The starting design is a 63-residue minibinder whose four helices wrap around the flagellar protein FliS.

Target sequence: MSFAHNQAMSAYRTAAAQVPPNVAVVKLYDLAIRSIRLAIVSLGEGKVEDTYIAVNKACQVLRGLTSNLRFSPDNDMADTLKSTYVANMIALHTAFGKPDAARRYAQIAEGLLELRNAWADIAGMPRAKSLLQRSTSNAVRTPL

Starting binder: MKKFTAKSFNKKLLKMAKSKKGRKELQENPQGSESDAEQIQKFLMFFSENDEDLYEEFAEFFA

A model of the two together, with the target as the first chain:
Amino acid sequence: MSFAHNQAMSAYRTAAAQVPPNVAVVKLYDLAIRSIRLAIVSLGEGKVEDTYIAVNKACQVLRGLTSNLRFSPDNDMADTLKSTYVANMIALHTAFGKPDAARRYAQIAEGLLELRNAWADIAGMPRAKSLLQRSTSNAVRTPL
Amino acid sequence: MKKFTAKSFNKKLLKMAKSKKGRKELQENPQGSESDAEQIQKFLMFFSENDEDLYEEFAEFFA
């Protein structure tokens, strides 16, 4: 790791000390969800390599979340989080190249969004809306 | 039937997170280190070693 890279990390560490608890976790969830949604767009455009890159990016975020878990013998939430992250990474890898990959990616992104919103509640951050939740505004035609 | 699907694990975790005990367990910070600065530092270190593009994207959240 270069000296310039270490200096940049030190500056970010100083700025991050002012961030409320678990905001970083929520932002990592958002990054994973955004990467999965990019995979869906790339897949619909027939860009197979871009789809793979986006899927791998989402998996790398989940690997980061997994590697930083803090385990406790009297609190098994970290074990449950780990199993959940691993299952989601497997689901992403398994979906790649399948005829229903876009549907699977969408389901994975929605599941992670629900988890993201649970963290957001604890972190005091606003909940984010799913693409499915946006469709309710289109259910009723207003003009005649 | 697959017991190890993302859907089943997500559902289990969400049920736990909605419970009084589960919310308390989440507040004990199982997703990180003992401080927010250390938590962010560990994420930055992980991405710097594994994915420089993610490192930059994650770091921009705090710039």

Binder helix 1 lies against FliS T80, T84, N88 and L115, while helix 2 and the following loop reach FliS M77 and W119. Helices 3 and 4 cover a largely nonpolar surface around FliS A24, L28, V61 and G64. All structures and binding effects described here are computed with a model, not measured.

Each variant is made from the best design so far, called the template, and compared with it. Residues belong to the binder unless assigned to FliS or the target.

## Variant 1: E25S+G32E+D51L

E25 and G32 make backbone hydrogen bonds to FliS N75 and R70, respectively, while D51 grazes FliS Q60. The combination is computed to be unfavorable. No reliable bound structure emerges, so the loss cannot be traced to a particular contact or mutation.

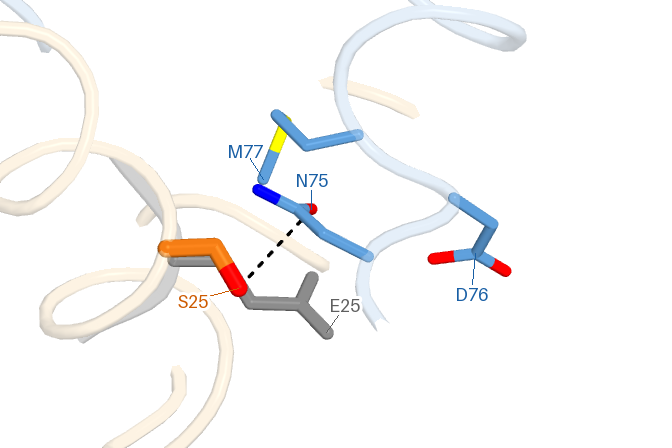
E25S is shown near FliS N75, D76 and M77, with the old side chain gray, the new one orange and target residues blue. The close-ups each come from a single predicted structure, whose polar contacts are dashed; some don't hold up in repeat predictions, and the text doesn't count them.

## Variant 2: M16Q

M16, in helix 1, rests against FliS M77 and T80. Glutamine is computed to be about neutral. It forms a hydrogen bond to target T80, which may compensate for the lost nonpolar contact. The template keeps methionine.

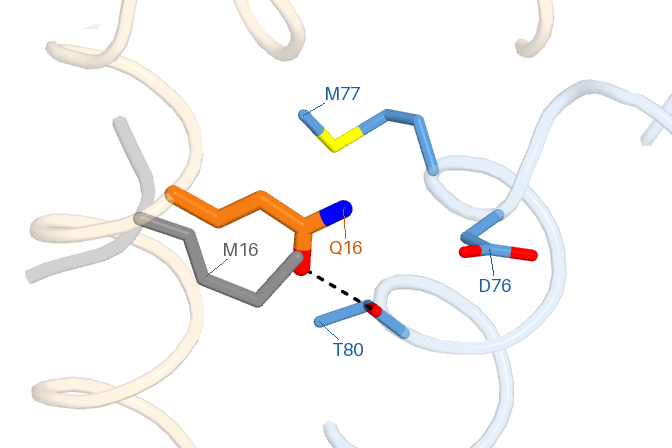
M16Q is shown beside FliS D76, M77 and T80.

## Variant 3: L13I+M16F+Q31M

L13 sits among FliS T80, L81, T84 and L115, and M16 meets FliS M77 and T80. Loop residue Q31 touches target V25 and W119 and hydrogen-bonds to target Y85 and the L65 backbone. Together the mutations are computed to be unfavorable, and the binder's placement becomes uncertain. Methionine cannot reproduce glutamine's side-chain hydrogen bonds, but altered packing along helix 1 could equally be responsible.

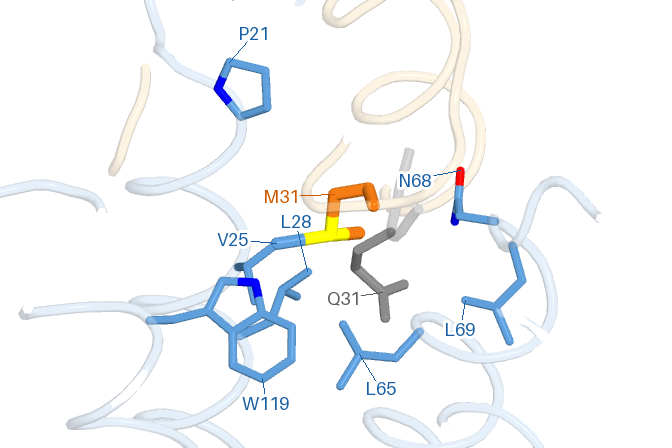
Q31M is shown among FliS residues including V25, L65 and W119.

## Variant 4: L26R

L26, in helix 2, occupies a hydrophobic patch formed by FliS M77, W119 and I122. Arginine here is computed to be unfavorable. The model gives no dependable complex, but a likely cause is the cost of burying a charge among nonpolar side chains.

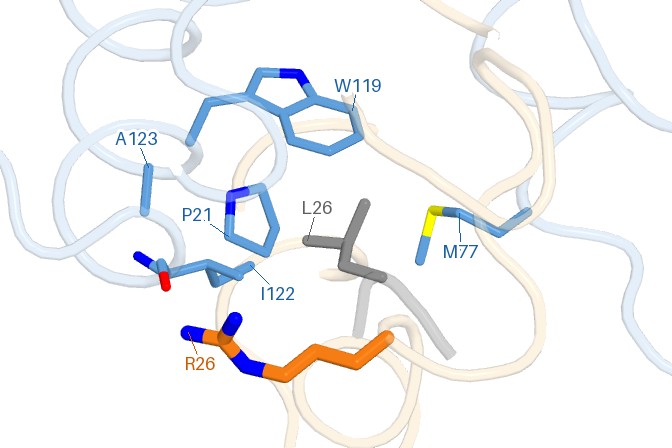
L26R is overlaid on the template's pose near FliS M77, W119 and I122.

## Variant 5: F43Y

F43 projects from helix 3 toward FliS A24, L28, G64, L65 and N68. Adding a hydroxyl is computed to make little difference. Tyrosine keeps these contacts except target A24, suggesting that the ring does much the same job. The starting design remains the template.

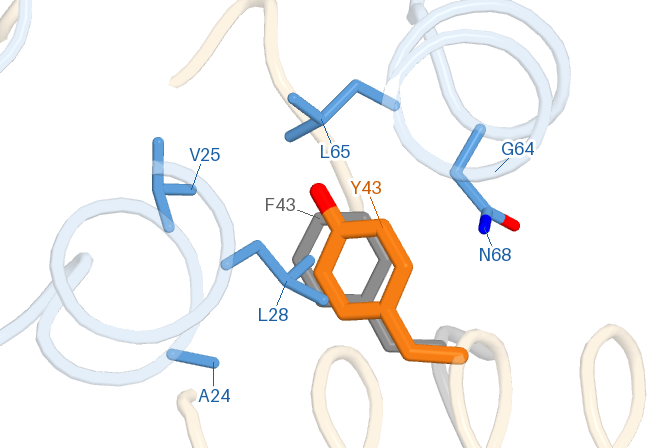
F43Y is shown with FliS A24, V25, L28, G64, L65 and N68.

## Variant 6: N29A+A37E

N29 only brushes FliS N22 and R70, and A37, in helix 3, touches FliS A17. The pair is computed to be favorable and is carried forward. E37 forms a salt bridge with target R13, whereas A29 has only marginal contact with target M77. Charge pairing is a plausible source of the gain, although neither mutation is tested alone.

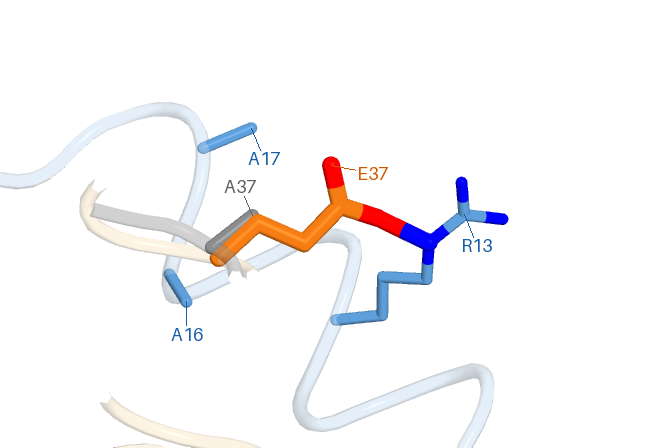
A37E is shown near FliS R13, A16 and A17.

## Variant 7: Q27N

Q27, in helix 2, lies against FliS I122. Shortening it by a methylene group is computed to be essentially neutral. Asparagine retains that contact and adds a hydrogen bond to target N22, perhaps worth little because both partners could otherwise bond with water. The mutation is not kept.

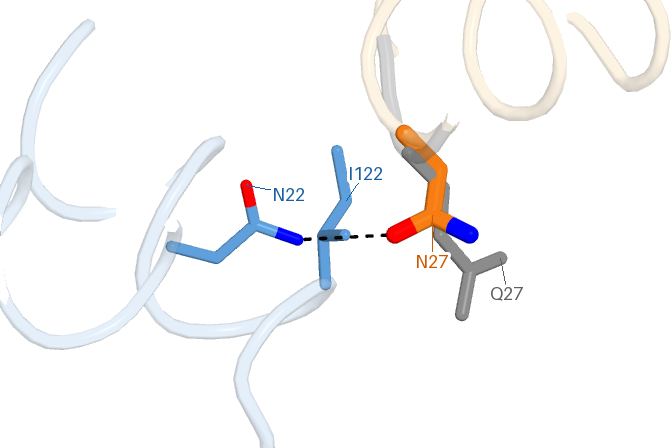
Q27N is shown with FliS N22 and I122.

## Variant 8: F46T

F46, in helix 3, covers FliS R63, G64 and S67. The change to threonine is computed to be unfavorable, leaving the bound arrangement in doubt. Glycine exposes a flat patch on a helix, which a broad ring probably covers better than a short, branched side chain.

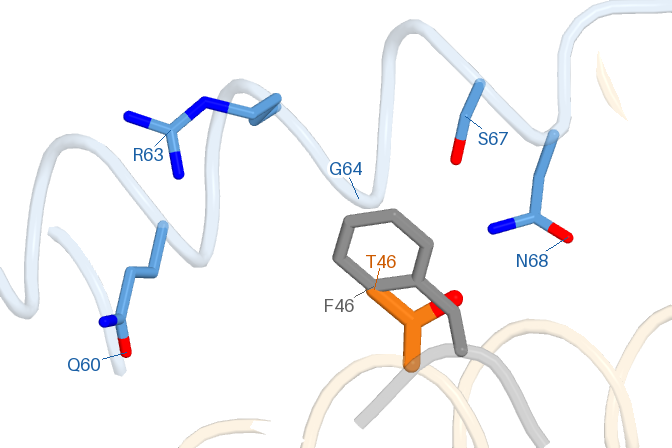
F46T is shown beside FliS Q60, R63, G64, S67 and N68.

## Variant 9: D36A+F46W+F61E

D36 touches FliS P21 and hydrogen-bonds to the backbone of FliS N22. F46 lies over target R63, G64 and S67, and F61, in helix 4, leans on target K27. This set is computed to be strongly favorable, and the variant becomes the template.

A36 now contacts FliS V19, W46 spreads a larger ring over the same patch as before, and E61 forms salt bridges with FliS K27 and R34. Removing a charge from nonpolar surroundings, enlarging an aromatic contact and pairing opposite charges could all help, but their contributions cannot be separated.

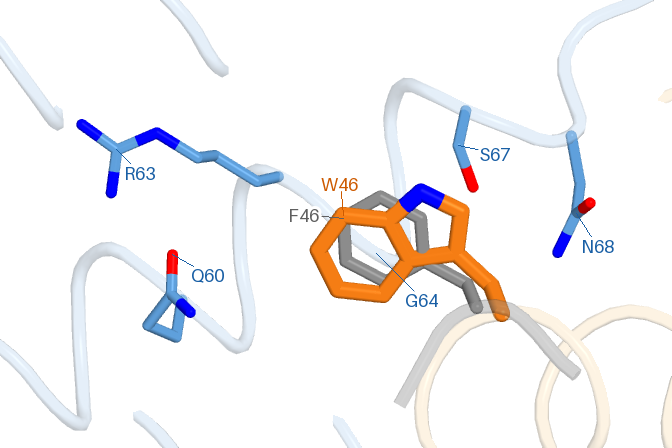
F46W is shown beside FliS Q60, R63, G64, S67 and N68.

## Variant 10: G22I+E25Y

In helix 2, G22 scarcely reaches FliS M77, while E25 contacts FliS N75 and M77. Enlarging both is computed to be strongly unfavorable, and no well-defined complex results. The new side chains may crowd this corner of the interface, or the binder's fold may depend on glycine at position 22.

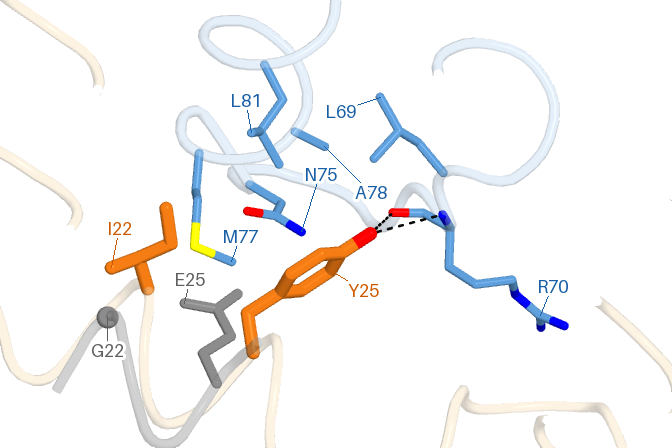
G22I+E25Y is shown near FliS residues including N75, M77 and A78.

## Variant 11: G22I+Q41E+W46R

G22 sits at the fringe of FliS M77, Q41 touches FliS R13, and W46 covers FliS R63, G64 and S67. The computed effect is highly unfavorable, with no trustworthy placement of the binder. Arginine removes the ring and may repel target R63. However, G22I also appears in the preceding variant and could account for much of the loss.

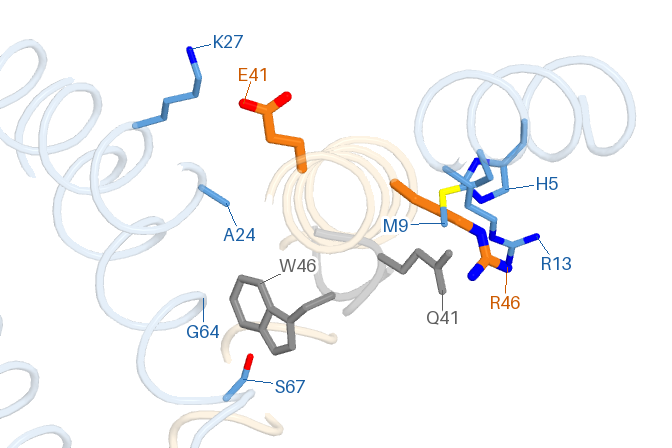
Q41E+W46R is overlaid on the template's pose, with FliS residues including R13, G64 and S67.

## Variant 12: L14R

L14, in helix 1, nestles against FliS E114 and L115. Arginine is computed to be strongly unfavorable. It gains a salt bridge to target E114 but loses target L115, and the bridge between binder E57 and target R34 also disappears. The new charge pair apparently cannot replace leucine's hydrophobic fit.

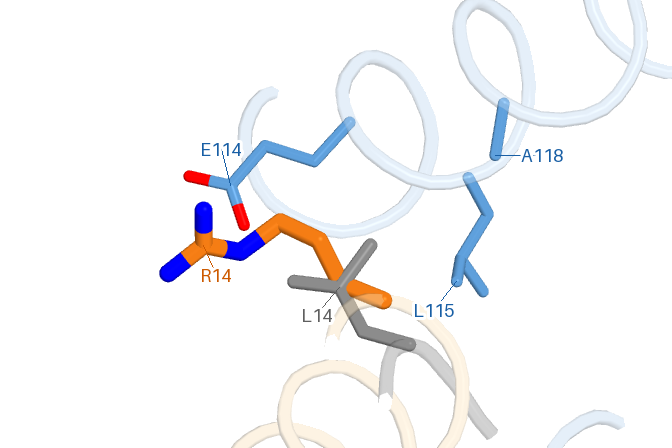
L14R is shown with FliS E114, L115 and A118.

## Variant 13: Q39N+F43L

Q39 hydrogen-bonds to the backbone and side chain of FliS N22, and F43 sits among FliS A24, V25, L28, G64, L65 and N68. Shrinking both is computed to be very unfavorable. N39 loses the hydrogen bonds, and L43 retains only target L28 and N68. Both side chains seem too small to reach their former partners, though either could dominate the effect.

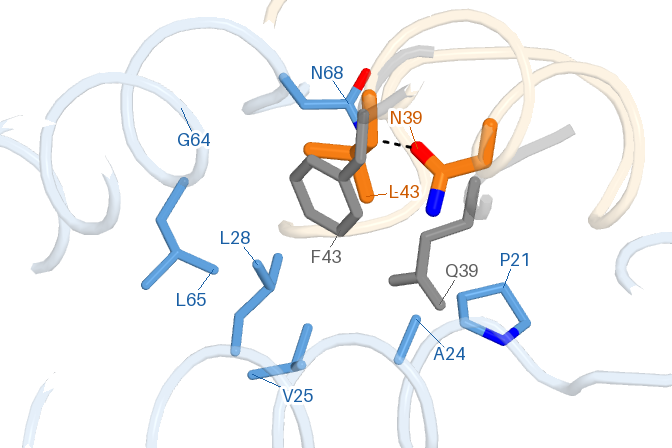
Q39N+F43L is shown among FliS residues including P21, A24, L28 and N68.

## Variant 14: F4K

F4, in the N-terminal loop, lies across FliS S83, V86, A87 and I90. Lysine is computed to be roughly neutral and is not adopted. It makes no persistent target contact, while I40 and F62 gain contact with FliS Y12. Either those shifts compensate or this peripheral ring contributes little.

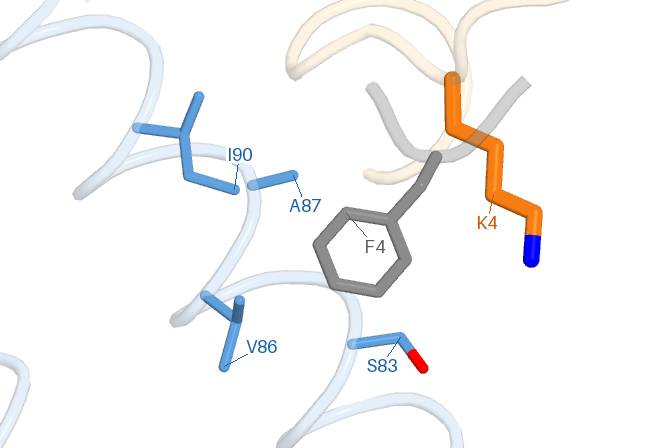
F4K is shown near FliS S83, V86, A87 and I90.

## Variant 15: L14H

The template's L14 still contacts FliS E114 and L115. Replacing it with histidine is computed to be strongly unfavorable. H14 has no lasting contact with the target. Since arginine also gives up FliS L115, the results together suggest that this position needs nonpolar packing.

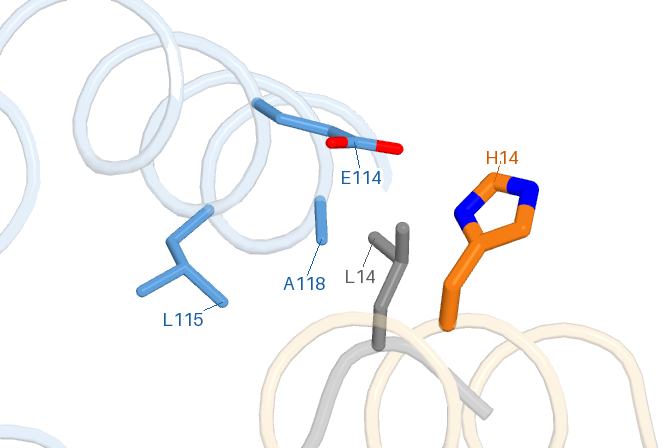
L14H is shown with FliS E114, L115 and A118.

## Variant 16: A6T+Q39L+Q41E

A6 touches FliS A87 and N88, Q39 hydrogen-bonds to FliS N22, and Q41 rests on FliS R13. The variant is computed to be highly unfavorable. T6 keeps the same neighbors, L39 trades the hydrogen bonds for contact with target A24, and E41 merely skims target Y12 instead of pairing with target R13. Loss of the Q39 bonds, shared with variant 13, is a reasonable suspect but is never isolated.

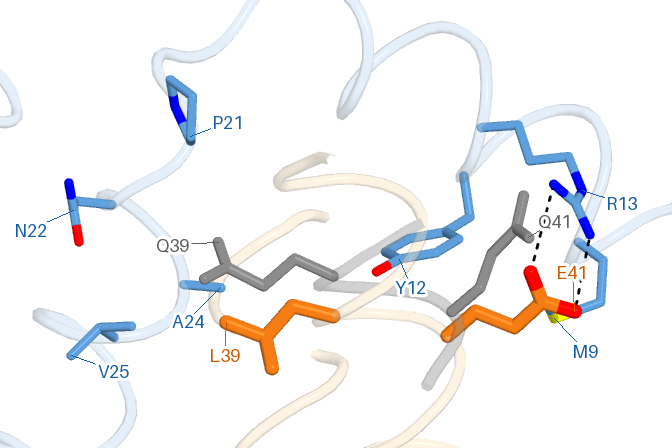
Q39L+Q41E is shown near FliS residues including Y12, R13, N22 and A24.

## Variant 17: F43Y

In the present template, F43 contacts FliS A24, V25, L28, G64, L65 and N68. Tyrosine is now computed to be favorable and is kept. Y43 has the same partners, while Q27 and A29 gain backbone hydrogen bonds to FliS N22 and R70, respectively, and Q31 loses its bond to FliS L65.

The contacts do not clearly explain the gain, because similar shifts at A29 and Q31 occur in variant 13. The contrast with variant 5 shows that a mutation's predicted effect can depend on the surrounding sequence.

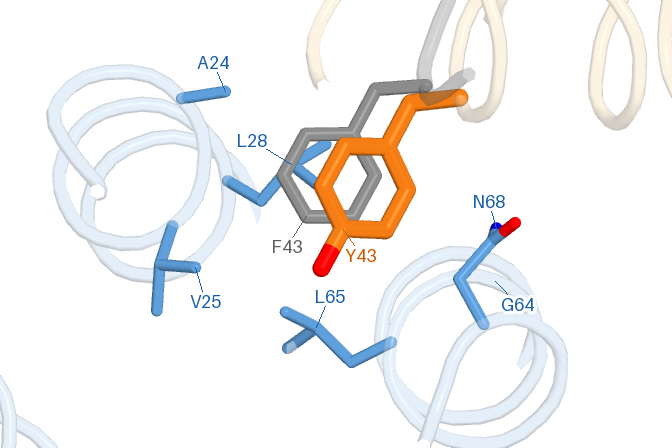
F43Y is shown with FliS A24, V25, L28, G64, L65 and N68.

## The resulting design

The best design is variant 17, which carries N29A+D36A+A37E+F43Y+F46W+F61E. It is computed to be far more favorable than the start, and its interface is predicted with confidence.

Final binder: MKKFTAKSFNKKLLKMAKSKKGRKELQEAPQGSESAEEQIQKYLMWFSENDEDLYEEFAEEFA

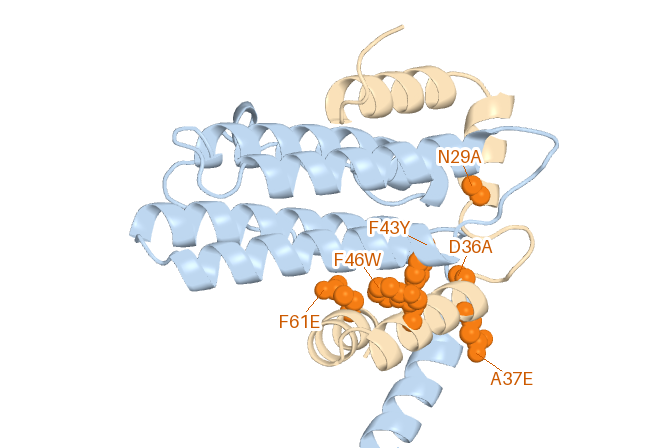
The final complex is shown with FliS in pale blue, the binder in pale orange and the side chains that differ from the start as orange spheres.

## What FliS wants from a binder

The predictions favor leucine at position 14, against FliS L115, and at position 26, against FliS M77, W119 and I122. They also favor aromatic rings around FliS G64, with tyrosine at 43 and tryptophan at 46 in the best design. L13, F47, L54 and F58 extend the modeled nonpolar interface, although none is tested alone.

Around this core, the favored designs place glutamate at 37 near FliS R13, glutamate at 61 near FliS K27, and glutamine at 39 within reach of FliS N22. Positions 22, 29 and 36 are small. These preferences are less certain because they come from combined mutations.

The predictions argue against arginine or histidine at 14, arginine at 26 and threonine at 46. More tentatively, they discourage removing the ring at 43, replacing Q39, placing a positive charge at 46 or adding bulk at 22 and 25. Salt bridges appear most useful where they supplement the core's hydrophobic packing without displacing it.